Design notes on a minibinder for UPF0145 protein C1880_03110

Target, UPF0145 protein C1880_03110: MIVTSADVVPGQNVQVLGLVRGNIVTSRHIGRDMMAGMKELVGGEIKSYTEMTDQARTVAEDRMIAEAERLGADAVVAMRFSSGSINPGTIEMLAYGTAVKFV
Starting minibinder: SEPDPDEVPVPGETERERIQRLVRAQRKRMIRYIKRELRENPNADPREVVRAATDIFAIFLAMARKLLRALQ

Predicted structure:
């Protein structure tokens, strides 16, 4: 699956299949046990928050790609990330774009 | 009171085996977290508690997959 922030895939004519999106909701308060597991996996505290936000984008993108695959897409164009606070301590990460089929 | 075997390092485990063990342990921690949250916060919407916990676990899985790919 090609995923791009560009509006086009060079050399390809496309049929638009529709808007696709994936999201994830994160909380800063994940409990001591789950945070300890995160730290044990990555080997310390210093990168845990950075890794969590990086992987939240990855999960949101993967969920968007899964929707595009269900539509039979060959690519997602005009792909964007968006994030916003739902309430204090809770953030949504959104990935969205236009699913297309090569013609 | 006995520690879960998945939470105890295995002597001589490879990095792949360590990561796979930690994934099993984290899934169990997620389940315990959900049960505790629902018990301690009886007014909480169970669907919201489960979604928040499974999203955090999904992030953990993504981190683990990144590390496993780096071993290849």
């Amino acid at each position: 699956m090609i995923v791009t922030s560009a509006d086009v895939v060079p050399g390809q004519n496309v049929q638009v299949l529709g808007l696709v999106r994936g999201n994830i909701v994160t909380s800063r308060h994940i409990g001591r046990d789950m945070m300890a597991g995160m730290k044990e996996l990555v080997g310390g505290e210093i990168k845990s928050y950075t890794e969590m936000t990086d992987q939240a984008r990855t999960v949101a993108e993967d969920r968007m790609i899964a929707e595009a695959e269900r539509l039979g897409a060959d690519a997602v164009v005009a792909m964007r990330f968006s994030s916003g606070s739902i309430n204090p301590g809770t953030i949504e990460m959104l990935a969205y774009g236009t699913a297309v089929k090569f013609v | 009171s006995e520690p879960d075997p998945d939470e105890v390092p295995v002597p001589g485990e490879t990095e792949r085996e360590r990561i796979q063990r930690l994934v099993r342990a984290q899934r169990k921690r997620m389940i315990r977290y959900i049960k505790r949250e629902l018990r301690e916060n009886p007014n909480a919407d169970p669907r919201e508690v489960v979604r928040a916990a499974t999203d955090i676990f999904a992030i953990f899985l993504a981190m683990a997959r990144k590390l496993l790919r780096a071993l290849q």
The structures here are predicted, and the binding outcomes are judged from interface scores computed on them, so nothing below has been measured.

1. Problem: The starting design is the best so far. On the binder's second helix, Phe60 rests against the target's Gly37, Met38 and Leu41, and the small Ala62 touches Gln55. What happens with Phe60Tyr/Ala62Met?
Solution: The pair comes out behind in the prediction, so the starting design stays in place. Tyr60 keeps all three of its neighbors and adds a hydrogen bond to the backbone of Gly37, while Met62 reaches Thr58 and Val59 as well as Gln55. Arg18 of the binder loses one hydrogen bond, to the backbone of Leu41. The longer side chain at 62 may be crowded against the target, but the two changes are not separated here.

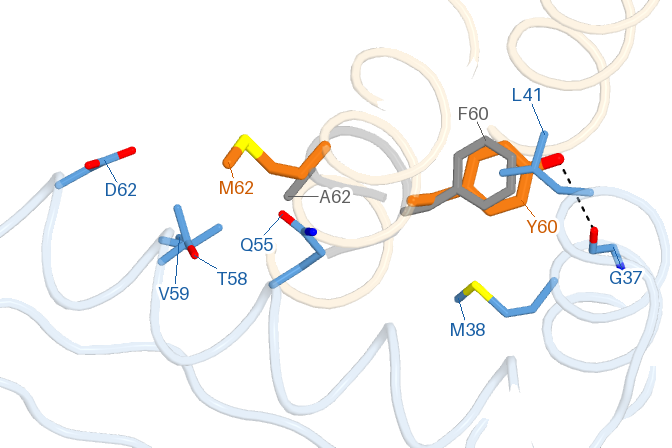
Phe60Tyr/Ala62Met near target residues Gly37, Met38, Leu41, Gln55, Thr58, Val59 and Asp62, with the old side chains gray, the new ones orange and the target blue. Only one of the repeated predictions is pictured each time, with dashes for its possible hydrogen bonds; only those that persist from model to model count as bonds in the text.

2. Problem: Further contacts on the second helix come from Ile59, set among the target's Ile24, Met52 and Ala56, and from Leu67, which touches Leu41. Can the design take Ile59Leu/Leu67Ala?
Solution: It is predicted to bind about as well as before, and the starting design is kept. Leu59 holds the old contacts and adds Thr26 and Gln55, whereas Ala67 has no lasting contact with the target. The gain at one position may offset the loss at the other, though a pair cannot show that.

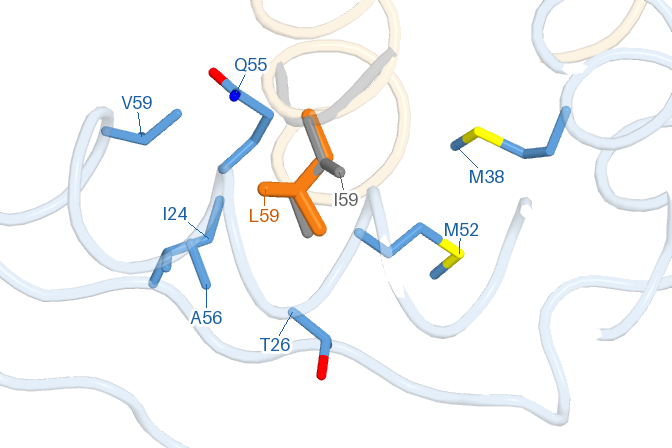
Ile59Leu near target residues Ile24, Thr26, Met38, Met52, Gln55, Ala56 and Val59.

3. Problem: Arg36 lies toward the end of the binder's first helix and only grazes the target's Asp33. What does Arg36Gln do to a residue so near the margin?
Solution: This design comes out ahead in the prediction and becomes the best design so far, so Gln36 is carried forward. Gln36 itself makes no steady contact with the target. Elsewhere, the binder's Gln26 now also rests against Met34. The contacts do not really explain the gain, since the arginine it replaces was doing little and carried a charge opposite to that of Asp33.

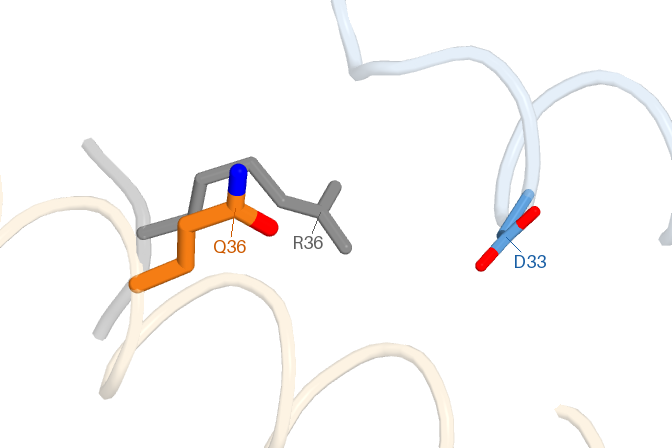
Arg36Gln near target residue Asp33.

4. Problem: Ala62, on the second helix, still touches only Gln55 of the target. How does the best design so far respond to Ala62Val, a modest increase in size?
Solution: The change is predicted to impair binding and is not kept. Val62 does touch more of the target, adding Thr58 and Val59 to Gln55. In exchange, Gln26 loses its contact with Met34, and the salt bridge between the binder's Lys66 and the target's Glu51 disappears. A likely reading is that extra bulk here disturbs neighbors that matter more than the contacts it brings.

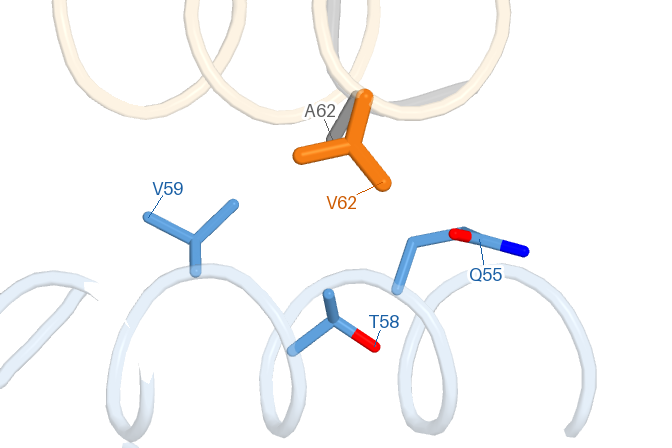
Ala62Val near target residues Gln55, Thr58 and Val59.

5. Problem: One turn earlier on the same helix, Ala58 comes close to the target's Val59 and Arg63 without settling on either. Would Ala58Gln, which brings a longer polar side chain, make use of them?
Solution: The design falls behind in the prediction, and alanine stays. Gln58 does form a hydrogen bond with Arg63, but Gln26 loses Met34 and Ile59 loses Thr26. The new bond apparently does not repay the cost of fitting a larger side chain into this spot.

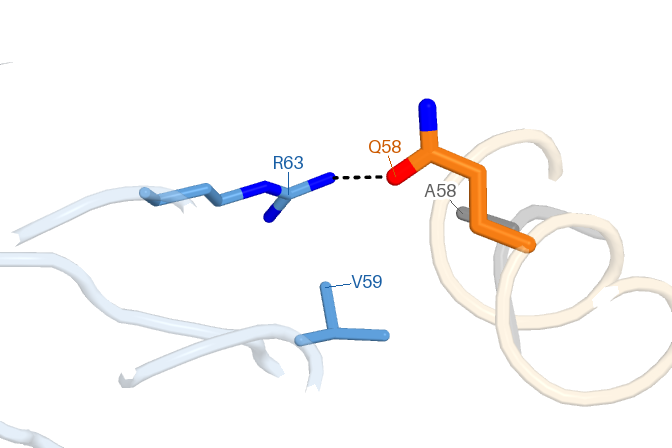
Ala58Gln near target residues Val59 and Arg63.

6. Problem: Ile59 now touches Ile24, Thr26, Met52 and Ala56 of the target. What does Ile59Leu do by itself in the best design so far?
Solution: Binding is predicted to be impaired, and isoleucine is retained. Leu59 keeps all four contacts and gains Gln55, while Gln26 again loses Met34. Leucine and isoleucine are equally greasy and equal in size, so the difference probably lies in shape, with the branch of isoleucine nearer the backbone suiting this site better.

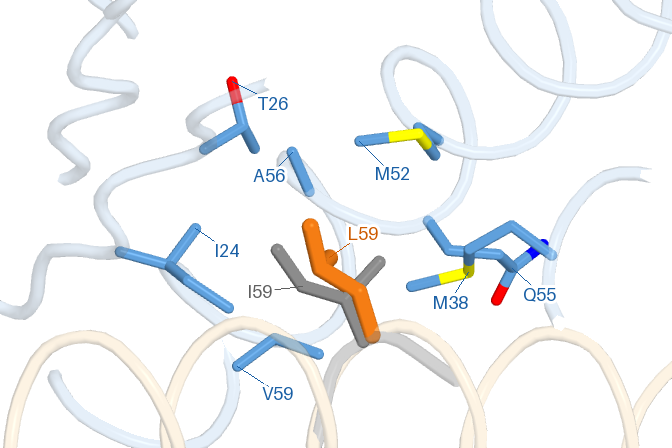
Ile59Leu near target residues Ile24, Thr26, Met38, Met52, Gln55, Ala56 and Val59.

7. Problem: Leu22, on the first helix, lies against Glu40 and Leu41 of the target. Does it matter if this greasy residue becomes polar, as in Leu22Asn?
Solution: Hardly, according to the prediction: the design is level with the best so far, which is left unchanged. Asn22 still touches Glu40 but gives up Leu41, and the binder's Arg29 picks up a contact with Met34. Asparagine may be tolerated because its polar group is at ease beside the charged Glu40.

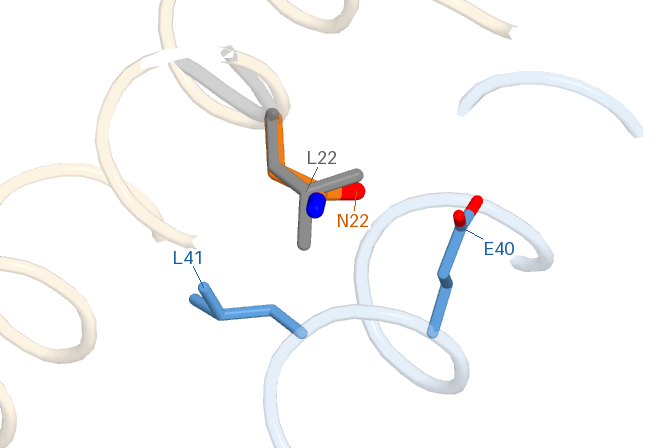
Leu22Asn near target residues Glu40 and Leu41.

8. Problem: Arg18, on the first helix, hydrogen-bonds to the backbone of Glu40 and Leu41. Met63, on the second, spans Met38, Leu41, Val42, Glu51, Met52 and Gln55. What follows from Arg18Leu/Met63Lys?
Solution: The design comes out far behind in the prediction and is dropped. Leu18 has no steady contact with the target, and Lys63 keeps only Leu41 and Val42. The salt bridge from Lys66 to Glu51 is lost too. Leucine cannot replace the hydrogen bonds of arginine, and a charged lysine is a poor match for the methionines of this patch. Either change could be to blame, or both.

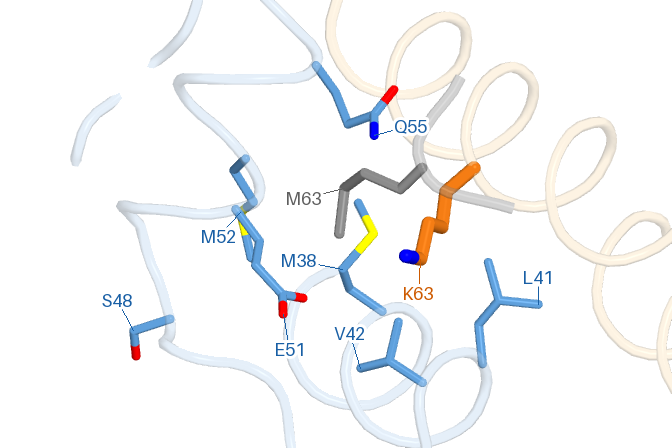
Met63Lys near target residues Met38, Leu41, Val42, Ser48, Glu51, Met52 and Gln55.

9. Problem: Arg29, on the first helix, touches the target's Asp33 and forms a salt bridge with Glu40. How much depends on it when the change is Arg29His?
Solution: Little changes in the prediction, and the best design so far keeps its arginine. His29 stays against Asp33 and hydrogen-bonds to its backbone, but the salt bridge with Glu40 is gone. One polar interaction seems to stand in for another, which would fit the even result.

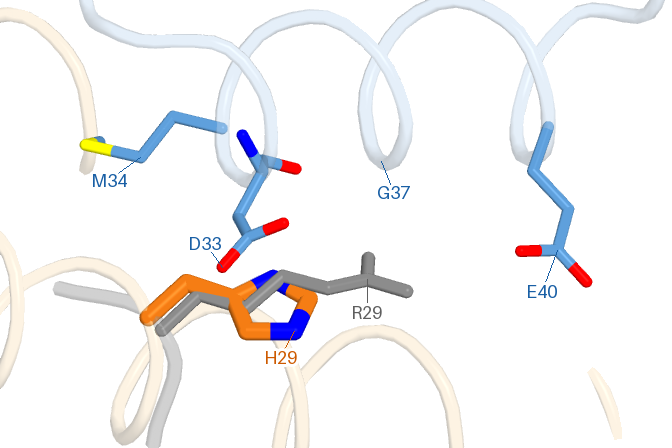
Arg29His near target residues Asp33, Met34, Gly37 and Glu40.

10. Problem: Val8 sits in the loop before the first helix, away from the target, while Leu67, late in the second helix, touches Leu41. What is the effect of Val8Lys/Leu67Ala?
Solution: The prediction puts this design on a par with the best so far, which remains. Neither Lys8 nor Ala67 has a steady contact with the target. Arg18 loses its hydrogen bond to the backbone of Leu41, Gln26 loses Met34 and Phe60 loses Gly37. That these losses cost nothing visible is not explained by the contacts.

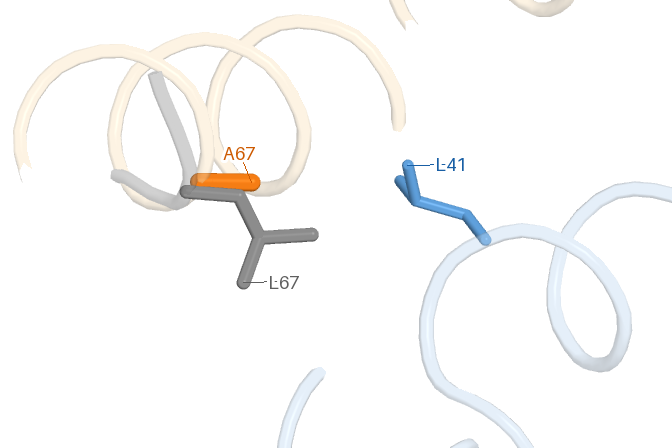
Leu67Ala near target residue Leu41.

11. Problem: Met63 of the second helix has the same broad set of neighbors as before: Met38, Leu41, Val42, Glu51, Met52 and Gln55. Can Met63Gln, similar in length but polar, take its place?
Solution: It is predicted to do about as well, so the best design so far does not change. Gln63 stays against Met38, Leu41, Val42 and Met52 and forms a hydrogen bond with Gln55, though it leaves Glu51. Other contacts shift both ways. An uncharged side chain of similar length probably keeps enough of the old fit.

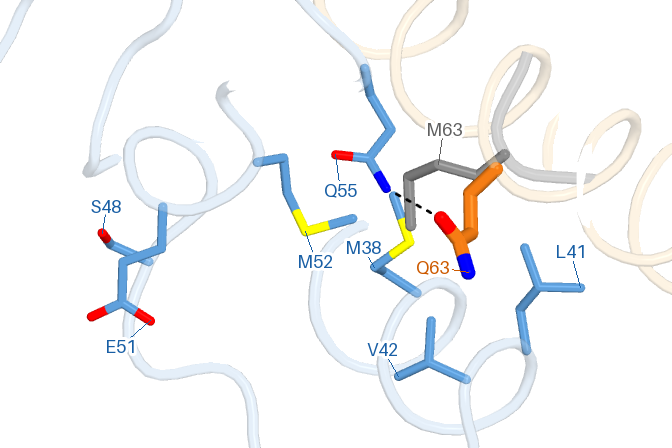
Met63Gln near target residues Met38, Leu41, Val42, Ser48, Glu51, Met52 and Gln55.

12. Problem: Gln26, on the first helix, touches Met34 and hydrogen-bonds to its backbone. Phe60, on the second, lies against Gly37, Met38 and Leu41. What does Gln26Asn/Phe60Tyr do?
Solution: The prediction places this design far behind, and neither change is kept. Asn26 merely brushes Met34 and Gly37, with its hydrogen bond gone, while Tyr60 holds its old contacts and adds Met34. Asparagine is shorter than glutamine and may not reach, but the pair alone does not assign the loss.

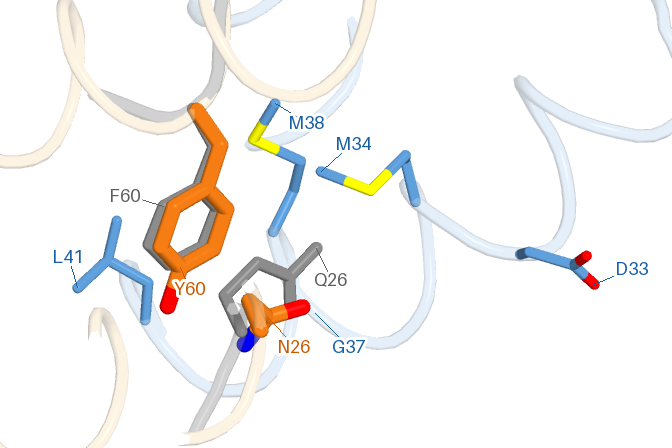
Gln26Asn/Phe60Tyr near target residues Asp33, Met34, Gly37, Met38 and Leu41.

13. Problem: Leu67 touches the target only at Leu41. What does Leu67Ala do when it is the only change?
Solution: The outcome is about even, and the best design so far stands. Ala67 has no steady contact with the target, and Arg18 and Gln26 each lose one, to the backbone of Leu41 and to Met34. The single greasy contact at 67 is probably too marginal to count for much.

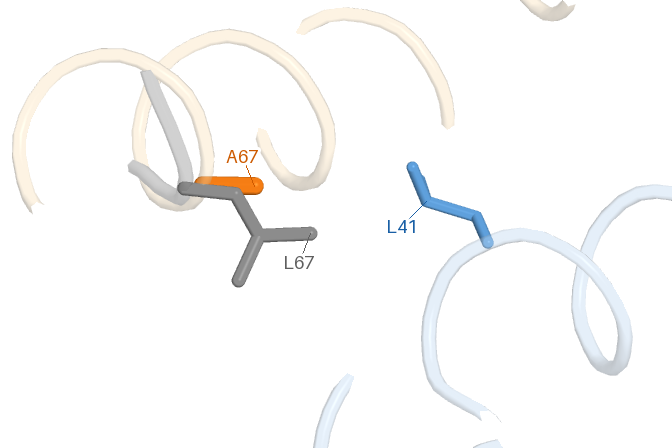
Leu67Ala near target residue Leu41.

14. Problem: Ile56, in the first half of the second helix, touches Thr26, Ile30 and Met34 of the target. What does a large aromatic side chain do here, as in Ile56Phe?
Solution: Binding is predicted to improve, and Phe56 joins Gln36 in the best design so far. The ring keeps Ile30 and Met34, gives up Thr26, and reaches Met35, Met38 and Met52. Tyr33 loses Met34 and Ile59 loses Thr26, while Asp55 gains Val25. The likely advantage is size, as a bigger greasy side chain covers more of a methionine-rich surface.

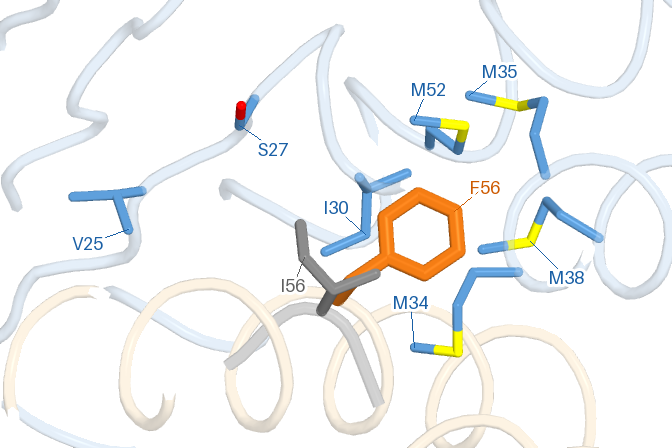
Ile56Phe near target residues Val25, Ser27, Ile30, Met34, Met35, Met38 and Met52.

15. Problem: Tyr33, on the first helix, now rests against the target's Ile30. Could the smaller, purely greasy side chain of Tyr33Ile serve instead?
Solution: This design is predicted to bind far worse, and tyrosine stays. Ile33 actually touches more residues, namely Ile30, Asp33 and Met34. Around it, however, Arg29 loses Asp33, Asp55 loses Val25 and Phe56 loses Ile30. The contacts only partly account for so large a drop; losing the bulk of the aromatic ring may unsettle these neighbors.

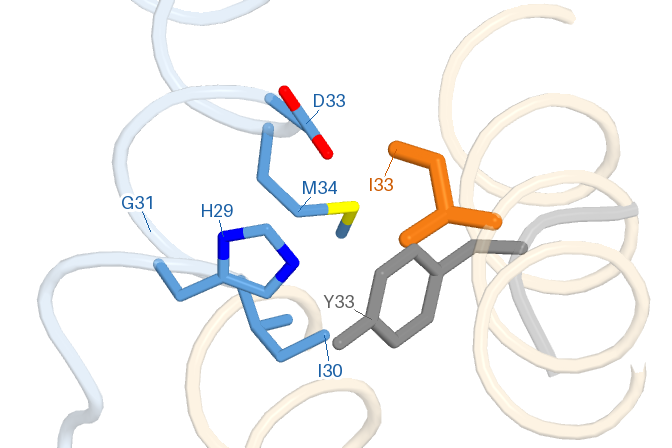
Tyr33Ile near target residues His29, Ile30, Gly31, Asp33 and Met34.

16. Problem: Ala52, near the start of the second helix, just grazes Val25 and Ile30, and Phe57 has no steady contact with the target. What comes of Ala52Ile/Phe57Leu?
Solution: The pair comes out ahead in the prediction, and both changes enter the best design so far. Ile52 settles against Ser27, while Leu57 still has no steady contact. Tyr33 regains Met34, and Gln26 loses it. The larger side chain at 52 may help by covering more of the target, but the share of each change is unknown.

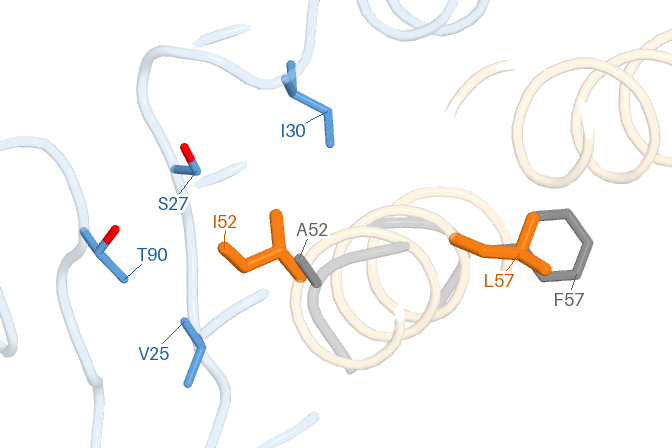
Ala52Ile/Phe57Leu near target residues Val25, Ser27, Ile30 and Thr90.

17. Problem: Phe60 remains against Gly37, Met38 and Leu41. What if its ring gives way to a polar chain, as in Phe60Gln?
Solution: A large loss of binding is predicted, and phenylalanine is kept. Gln60 still touches Met38 and Leu41 but not Gly37, and Arg29 loses its salt bridge with Glu40. Gln26 gains Met34 and Gly37, without rescuing the design. A polar side chain probably suits this greasy patch poorly.

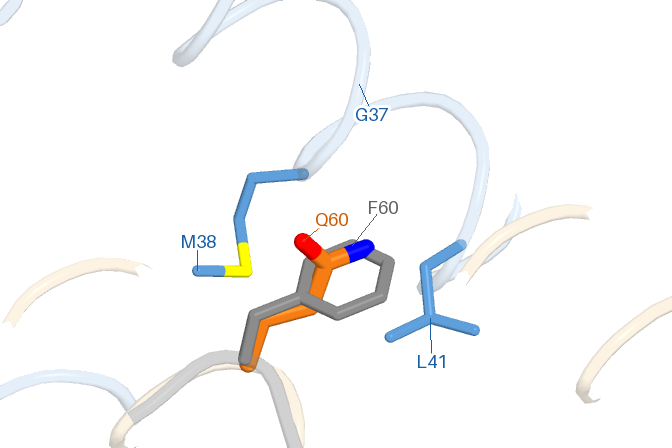
Phe60Gln near target residues Gly37, Met38 and Leu41.

18. Problem: At the same position, Phe60Tyr keeps the aromatic ring and adds a hydroxyl group. How does it fare as the only change?
Solution: It is predicted to match the best design so far, which is left as it is. Tyr60 touches the same Gly37, Met38 and Leu41. Keeping the ring seems to be what matters, with the hydroxyl neither helping nor hurting.

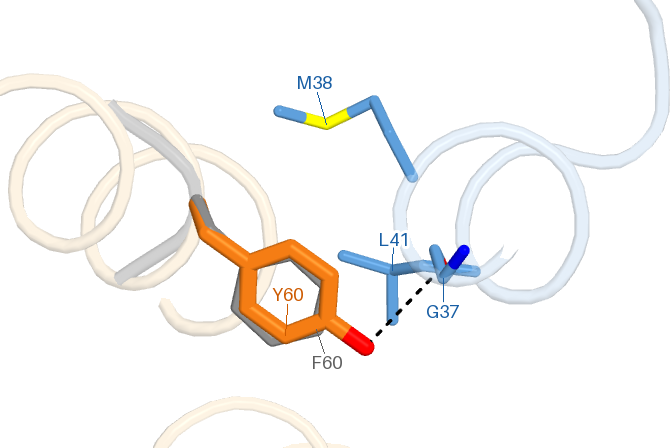
Phe60Tyr near target residues Gly37, Met38 and Leu41.

The best design overall carries Arg36Gln, Ile56Phe, Ala52Ile and Phe57Leu, and is predicted to bind far better than the starting design.
Final minibinder: SEPDPDEVPVPGETERERIQRLVRAQRKRMIRYIKQELRENPNADPREVVRIATDFLAIFLAMARKLLRALQ

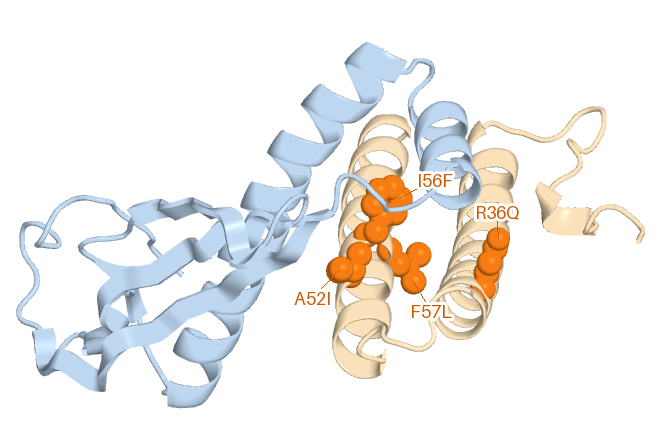
The whole final complex, with the target pale blue, the binder pale orange and the side chains that differ from the start shown as orange spheres.

What this target wants, as far as the predictions go, is a greasy, partly aromatic face on the second helix, framed by polar contacts. They favor a large aromatic residue at 56, over the target's methionines, and an aromatic ring at 60, where tyrosine equals phenylalanine but glutamine does badly. On the first helix, tyrosine at 33 is strongly favored over isoleucine. Position 59 leans toward isoleucine, since leucine is worse alone, though about even when paired with Leu67Ala. Small residues are preferred at 58 and probably at 62, where valine falls behind alone and methionine falls behind in a pair. Isoleucine at 52 looks useful, but it was only tried together with Phe57Leu.

Among the polar positions, glutamine at 26 and arginine at 18 appear worth keeping for their hydrogen bonds to the target's backbone, although each was changed only alongside another residue. Position 63 accepts glutamine in place of methionine; lysine there is suspect, but not proven harmful. Glutamine is favored over arginine at 36 for reasons the contacts do not show. Positions 22, 29 and 67 tolerate the changes tried, which leaves them freer for other needs. The main things to avoid are polar chains in the greasy center and added bulk where the helix runs close to the target: in these predictions, a new contact often fails to repay what it disturbs.